Antibody substitutions at a helical surface of a PWI domain

The surface this antibody covers is a mostly helical patch, edged by loops, on the PWI domain of Schizosaccharomyces pombe protein C825.05c. It mixes hydrophobic side chains with polar and charged ones.

The target sequence is STKFPASYDTKVDMKKVNIEVLKPWIATRLNELIGFEDEVVINFVYGMLEEAVEASKTSDSQNESTLDPRKVQLNLTGFLESNATAFTEELWSLIISASQNQYGIPEKFILE

The starting antibody Fv is VH: QITLKESGPTLVKPTQTLTLTCTVSGFSLTSYYVHWIRQPPGKALEWLGVIFKNGVAHYNAAFMSRLTITKDNSKNQVVLTMNNMDPVDTATYYCARGLIIGGAFDYWGQGTLVTVSS VL: DIQMTQSPSSLSASVGDRVTITCKASQDILDILAWYQQKPGKAPKLLIYDASKLQTGVPDRFSGSGYGTDFTFTISSLQPEDIATYFCQQYTISSVTFGQGTKLEIK

Computed backbone of the complex, before any changes:
């Protein structure tokens, strides 16, 4: 069985996350890991985030996350192989951080 | 009412190019993912590819040298083009809507049988 | 690609029986698995997604369970209209693959 970072157990209300500010980081980071721009992988990640945000707006359940980082990592393994864990862990950390402030922006991005 | 319908020729000759059109209704191609899947007679389903909401296509590696999937959002149409058809490509071709990215397929077209015969 | 292996390939049962079909993935797919029913001459119909979630409009005699590599599909009390071929499908975006199917017949 697959072992996942402990941070994946954190539940996130995706309505609180401004995914538009994440998109440039996602594109840049994926380009670094892949070595070129892969539009399929980039838009796949964007799509997962967009779906998760939309689902959180229509959900009556306040206790459920609409994005599962385990599934994000698994789906990305076919494109990124061993880099999928590093990317997903970094992305999830940014998502957690973004969900914890009023602007929906990761603290790292605010300090820059 | 969500529907998908495949249209195009039912008989092609070996080496010819197949073009199939999936016409959708009840949902927007800018909001959902549409896939092409085929089923050879008496055999398992084979996934061919997907067109993403933004028009980027992703293909099954086994077919990617021969496939192009495009769409026209204003016409509610997704188009499959498959080059260099061979009798082994005889199958019922389906378009389907993905329930989520990567696609459990919640709505399917009725399918169209394409026979490739010399 | 992720191989999906179904068991059994065919099955004969009586109305009212509990029917179980299994599906094994060649690698961990978490719960990214669906089950379909396909009647002759028809498109597949989605019954179960995310391994255990019942699709809208599907009778609750159909159920699914499993996580990781081993998955089970169950019909709790077989009905005459359940004659069909049943398929599992994994749906990671890098590849989508289907099981070979289980043909279910009524005795």

All structures and binding effects here come from computation, not experiment. Numbering runs sequentially along each chain, and antibody residues are marked heavy or light.

At the start, the second heavy-chain loop, CDR-H2, lies around target Val40 and Asn43, while CDR-H3 reaches target Phe44, Met48 and Glu51. In the light chain, CDR-L1 covers the area around target Lys71, and CDR-L3 spans target Leu74 to Phe79. Each variant is compared with the baseline, the best design so far.

The model says light p.Ser94Tyr leaves binding about as it is. At this CDR-L3 position, serine and tyrosine both rest against target Gly78 and Phe79, so the ring finds no new partner. Elsewhere, heavy Ile101 loses its hold on target Glu51. The starting design remains the baseline.

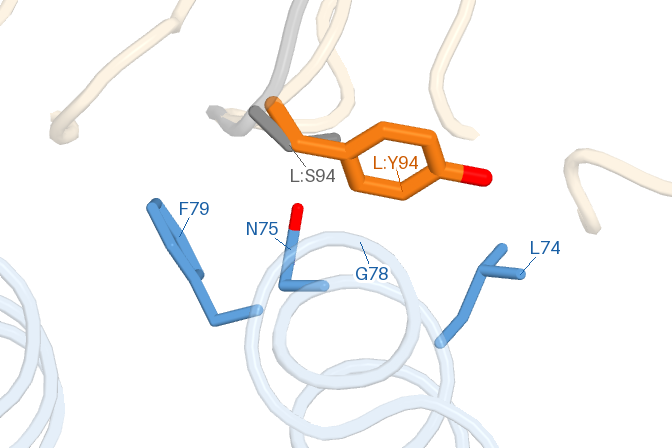
Light p.Ser94Tyr near target Gly78 and Phe79, with the old side chain gray, the new one orange and target residues blue. Each close-up shows one of several predicted models, with close polar atoms joined by dashes; the text counts only contacts that most of the models share.

What is modeled next is heavy p.Ile100Leu/p.Gly103Ser/p.Ala104Pro, and it appears to enhance binding. In CDR-H3, heavy Leu100 packs against target Glu51, which isoleucine only grazes, and heavy Lys53 gains a salt bridge to the same glutamate. Heavy positions 103 and 104 have no stable target contact before or after, though they may influence loop shape. This variant cannot separate the three substitutions, and all enter the baseline.

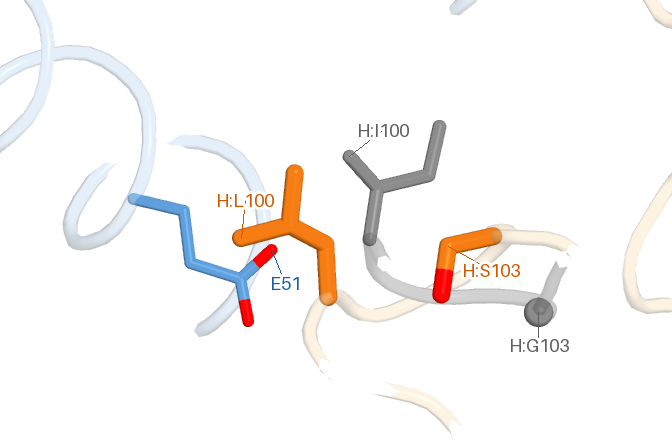
Heavy p.Ile100Leu/p.Gly103Ser with target Glu51.

Introducing heavy p.His58Tyr/p.Ile101Val is predicted to lower binding. The tyrosine in CDR-H2 keeps histidine's contacts with target Val40 and Phe79. The shorter valine retains target Phe44 but loses Met48 and Glu51. Heavy Leu99 and Leu100 pick up nearby packing, yet target Glu51 loses its hydrogen bond from heavy Tyr33 and its salt bridge with heavy Lys53. Either substitution could be responsible, and neither is kept.

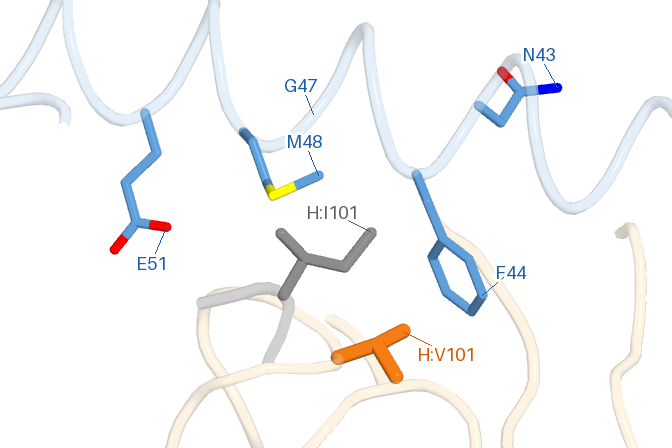
Heavy p.Ile101Val with target Phe44, Met48 and Glu51.

What light p.Leu30Tyr produces is weaker predicted binding. This CDR-L1 leucine nestles among target Phe4, Arg70, Lys71 and Leu74. Tyrosine adds a hydrogen bond to target Asp68 but gives up Phe4, and packing is lost elsewhere, including that of light Thr92 on target Leu74. The site seems to suit a compact aliphatic group better than a long ring, so leucine stays.

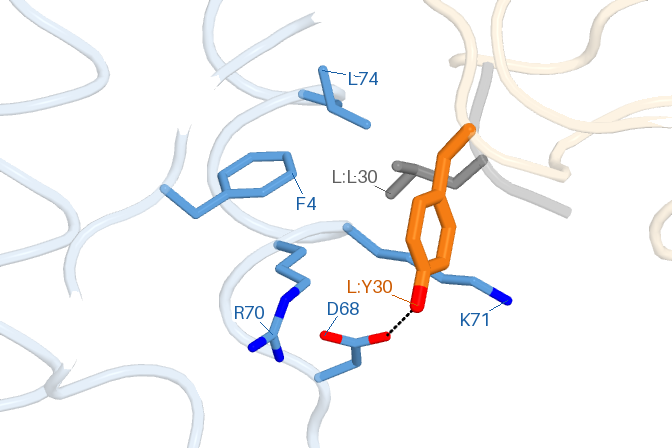
Light p.Leu30Tyr among target Phe4, Asp68, Arg70, Lys71 and Leu74.

In this binder, light p.Ile93Ser does not appreciably alter computed binding. The CDR-L3 isoleucine touches target Phe44, Asn75 and Phe79, with a backbone hydrogen bond to Asn75, whereas serine merely brushes Asn75. A new hydrogen bond between the backbones of light Thr92 and target Asn75 may compensate, although the contacts do not fully explain the tolerance. The baseline stands.

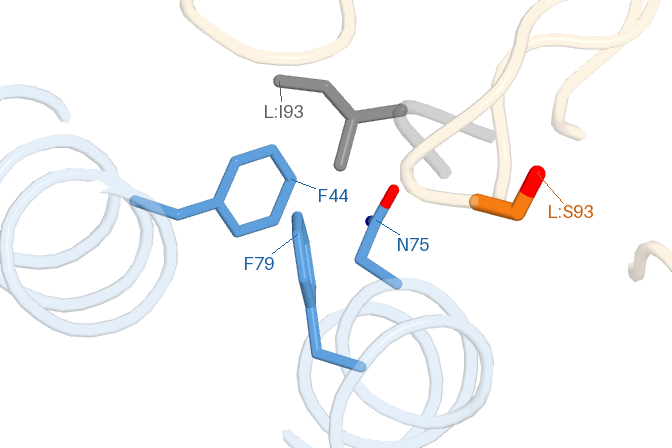
Light p.Ile93Ser with target Phe44, Asn75 and Phe79.

For heavy p.His58Met, the predicted binding verdict is probably unfavorable. Methionine meets target Val40 and Phe79 as histidine does, but heavy Phe52 slips off target Val40 and light Ser94 off target Gly78. A flexible chain may support its neighbors less well than the small, flat ring. Histidine is retained.

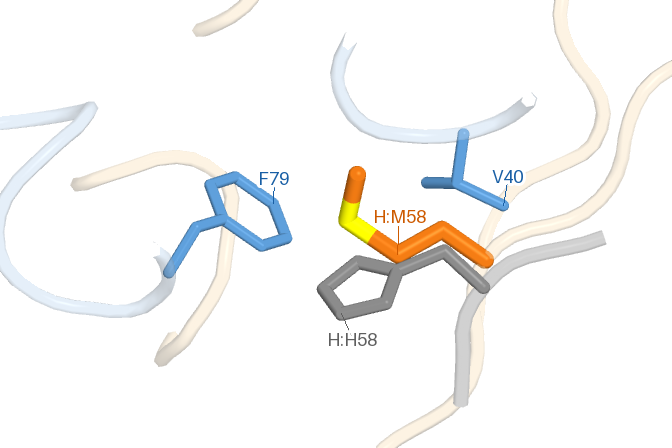
Heavy p.His58Met beside target Val40 and Phe79.

The model says heavy p.Leu100Ile/p.Pro104Ala leaves the strength of the interface essentially intact. The restored isoleucine lies against target Glu51 like the leucine, and heavy position 104 still has no lasting contact. Because only heavy Ser103 remains from the earlier trio, it is the likeliest source of that gain, perhaps because replacing glycine restrains the loop. The baseline keeps all three earlier substitutions.

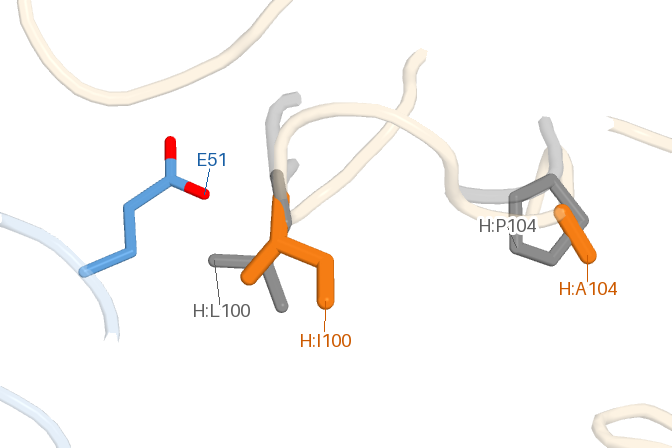
Heavy p.Leu100Ile/p.Pro104Ala with target Glu51.

What is modeled in this case is light p.Gln55Leu, and it appears to leave binding unaffected. Neither residue engages the target from this CDR-L2 position. Light Asp28 loses its hydrogen bonding to target Thr2, and heavy Lys53 its bridge to target Glu51, which suggests that these polar links are dispensable here. The substitution is not carried forward.

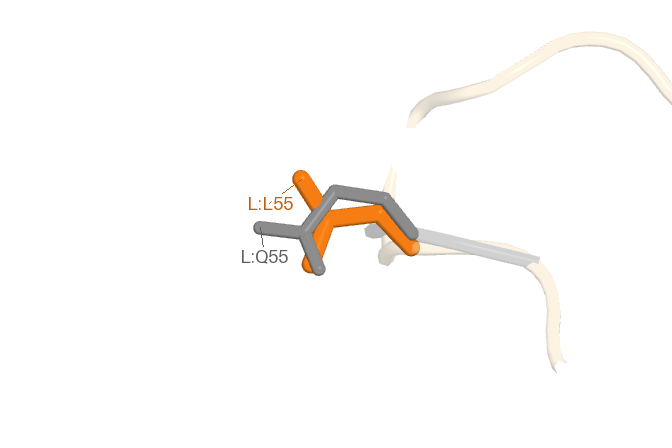
Light p.Gln55Leu, with no target residue close enough to draw.

Introducing light p.Ile93Phe/p.Ser94Leu is expected to leave binding much the same. Phenylalanine preserves the isoleucine's contacts and also reaches target Val40, while leucine covers target Gly78 and Phe79 as serine does. However, heavy Phe52 leaves target Val40, and heavy Lys53 switches from target Glu51 to Glu50. The added bulk seems to trade some contacts for others, and the baseline is unchanged.

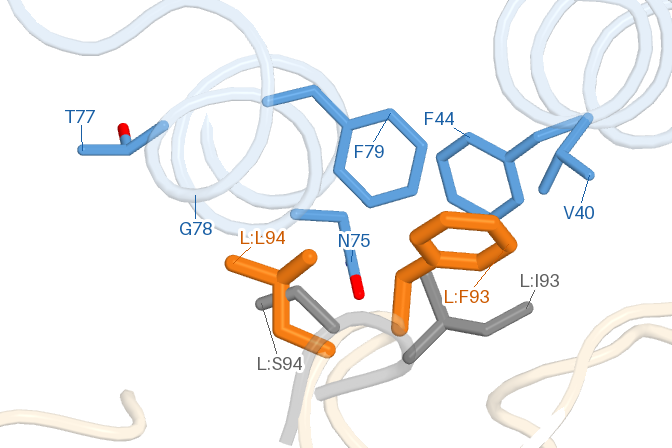
Light p.Ile93Phe/p.Ser94Leu with target Val40, Phe44, Asn75, Gly78 and Phe79.

What heavy p.Ile101Val produces by itself is nearly unaltered binding in the model. Valine exchanges target Met48 for Gly47 while keeping Phe44 and Glu51, including the backbone hydrogen bond to the glutamate. The smaller branched residue is thus tolerated, which points to heavy Tyr58, or the combination, as the cause of the earlier paired loss. Isoleucine stays in the baseline.

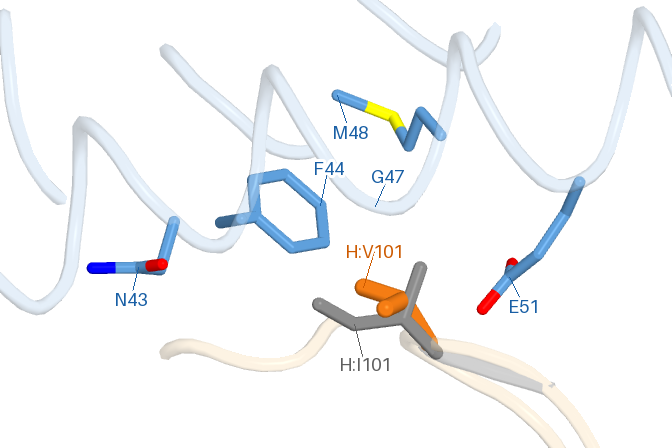
Heavy p.Ile101Val with target Phe44, Gly47, Met48 and Glu51.

In this binder, heavy p.His58Trp sharply reduces predicted binding. Tryptophan still touches target Val40 and Phe79, and no contact disappears elsewhere, so the contacts do not account for so large a drop. The double ring may fit poorly, but the methionine result suggests that histidine's shape or polarity matters as well as its size. Histidine remains.

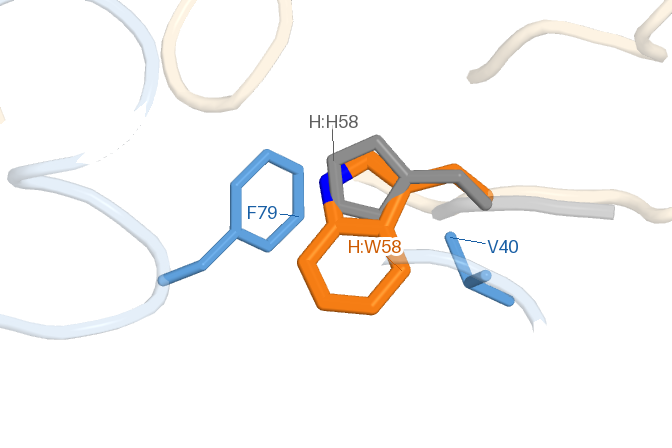
Heavy p.His58Trp beside target Val40 and Phe79.

For heavy p.Ile101Val/light p.Lys53Thr, the computed binding verdict is unfavorable. Light position 53, in CDR-L2, makes no steady contact with either side chain. The valine now only skims target Phe44 and lacks the backbone hydrogen bond to target Glu51, which also loses heavy Tyr33. Both weaker valine variants lack these bonds while the neutral one keeps them, so the seating of CDR-H3 may be what matters. Neither substitution is kept.

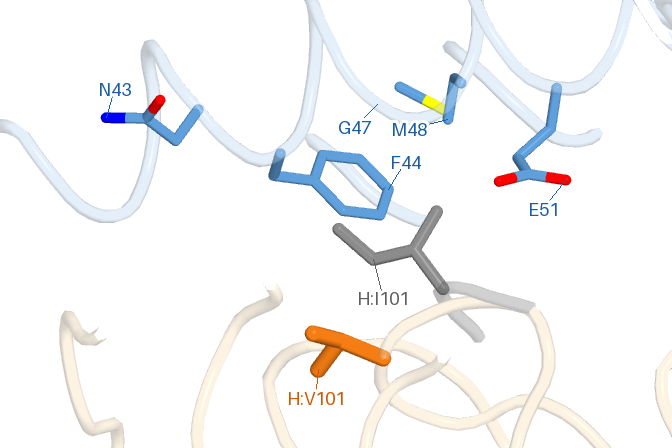
Heavy p.Ile101Val near target Asn43, Phe44, Met48 and Glu51.

The model says light p.Ile32Glu slightly strengthens the interface. Glutamate in CDR-L1 maintains the packing against target Lys71 and adds a hydrogen bond to target Asn75. Its methylene groups can lie along the lysine while its carboxylate accepts a bond from the amide, plausibly a better match for this polar spot than isoleucine. It joins the baseline.

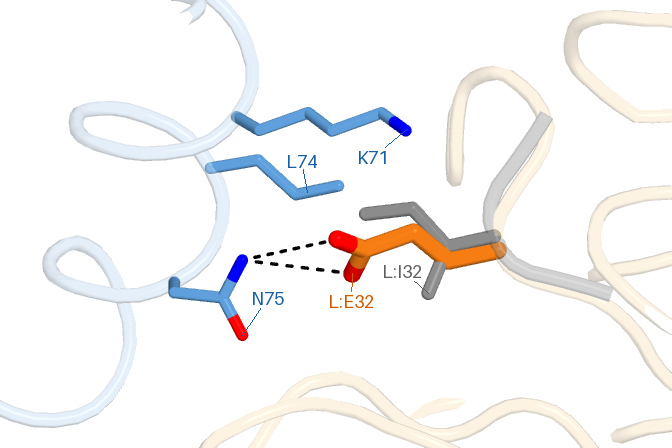
Light p.Ile32Glu with target Lys71, Leu74 and Asn75.

What is modeled here is heavy p.Gly102Val, and it appears to enhance binding slightly. Glycine has no consistent target contact, whereas valine reaches from CDR-H3 to target Phe44 and Asn75. The small hydrophobic side chain probably fills unused space beside the aromatic ring, and it displaces no other contact. It is carried forward.

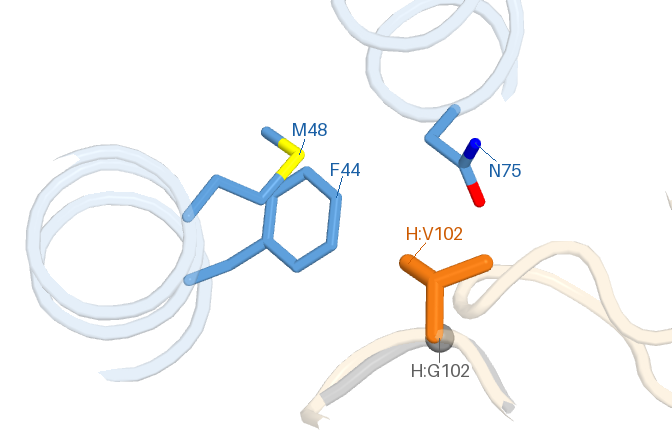
Heavy p.Gly102Val with target Phe44, Met48 and Asn75.

Introducing light p.Asp31Tyr is predicted to leave binding about level. The CDR-L1 aspartate's salt bridge with target Lys71 gives way to a hydrogen bond from tyrosine to target Asp68. Light Glu32 takes over the bridge to the lysine, which may explain why removing a charge costs so little. The baseline retains aspartate.

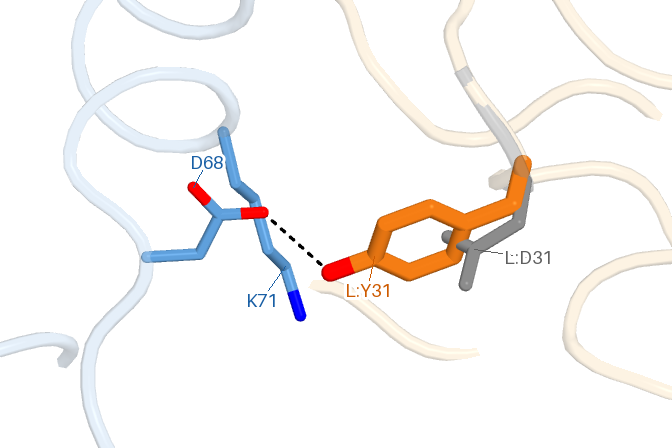
Light p.Asp31Tyr with target Asp68 and Lys71.

What heavy p.Val56Thr/light p.Thr92Asn/light p.Ile93Leu produces is far weaker modeled binding. Heavy Thr56 keeps target Val40 but loses Glu39, and light Asn92, like the threonine, makes only glancing contact. Light Leu93 holds the backbone hydrogen bond to target Asn75 but moves from target Phe44 and Phe79 to Leu74 and Thr77, while light Ser94 now meets target Phe44. This suggests a shifted CDR-L3, although no single substitution can be blamed. None is kept.

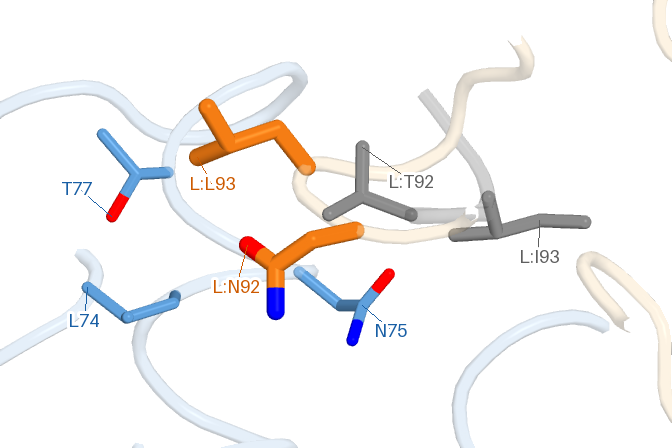
Light p.Ile93Leu/p.Thr92Asn with target Leu74, Asn75 and Thr77, the old binder laid onto the new pose.

In this binder, heavy p.Lys53Arg/p.Ala57Ile/p.Ile101Lys greatly reduces predicted binding. In the baseline, heavy Lys53 and Ala57 only graze target Glu51 and Val40, respectively, while heavy Ile101 sits against target Phe44, Gly47, Met48 and Glu51. The variant cannot be placed reliably on the target, so its contacts are unknown. Burying a lysine in a largely hydrophobic site is one plausible cost, but the other substitutions may contribute. The baseline stands.

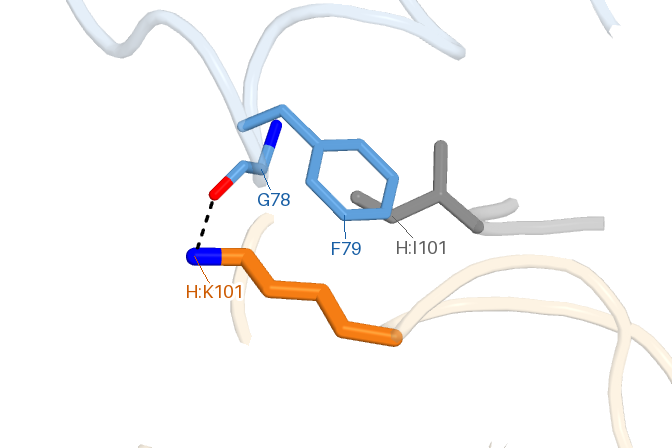
Heavy p.Ile101Lys with target Gly78 and Phe79, the old binder laid onto the new pose.

For heavy p.Gly98Ala/p.Leu99Val, the predicted binding verdict is slightly favorable. At the base of CDR-H3, heavy position 98 has no stable target contact either way, and heavy Val99 gains only a faint touch on target Glu51. The contacts explain little, though the pair may steady the loop. Both substitutions enter the baseline.

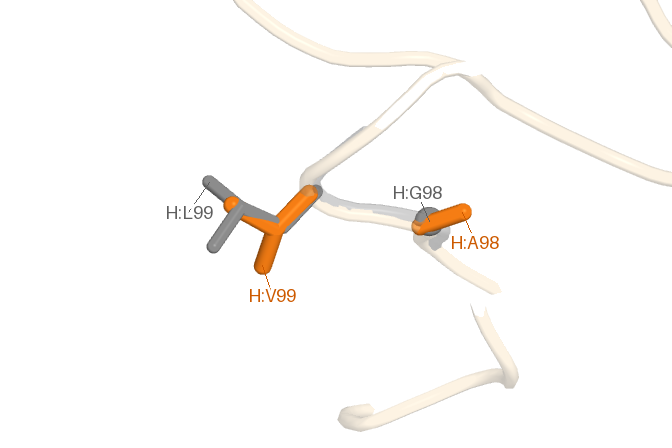
Heavy p.Gly98Ala/p.Leu99Val, with no target residue close enough to draw.

This last variant is the best design overall, with a confidently modeled interface and far better predicted binding than the start. It carries heavy p.Gly98Ala/p.Leu99Val/p.Ile100Leu/p.Gly102Val/p.Gly103Ser/p.Ala104Pro and light p.Ile32Glu.

Its sequence is VH: QITLKESGPTLVKPTQTLTLTCTVSGFSLTSYYVHWIRQPPGKALEWLGVIFKNGVAHYNAAFMSRLTITKDNSKNQVVLTMNNMDPVDTATYYCARAVLIVSPFDYWGQGTLVTVSS VL: DIQMTQSPSSLSASVGDRVTITCKASQDILDELAWYQQKPGKAPKLLIYDASKLQTGVPDRFSGSGYGTDFTFTISSLQPEDIATYFCQQYTISSVTFGQGTKLEIK

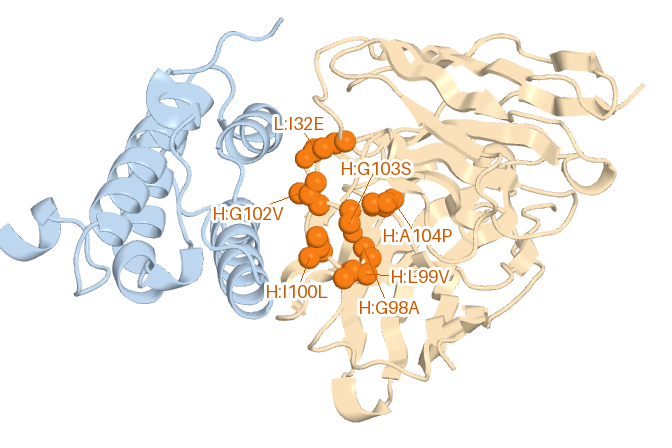
The whole final complex, with the target pale blue, the binder pale orange and side chains that differ from the start as orange spheres.

The predictions favor a binder that covers the target's hydrophobic residues with side chains of moderate size. Heavy Ile101 and Val102 provide branched aliphatic groups around target Phe44, light Leu30 fits beside target Phe4 and Leu74, and heavy Phe52, Val56 and His58 surround target Val40, with the histidine also reaching target Phe79. Among the polar partners, target Lys71 pairs with an acidic CDR-L1 residue, target Asn75 bonds with light Glu32 and the backbone of light Ile93, and target Glu51 bonds with heavy Tyr33, Lys53 and the backbone of heavy Ile101. Replacing CDR-H3 glycines with small side chains also accompanies predicted gains, even without direct contact.

The predictions argue against tryptophan and probably methionine at heavy 58, tyrosine at light 30, and combinations that unseat heavy 101 or shift CDR-L3. Lysine at heavy 101 is suspect but untested alone, and extra bulk at light 93 and 94 brings no expected benefit. What they favor is filling small gaps and pairing nearby polar groups while the existing packing stays in place.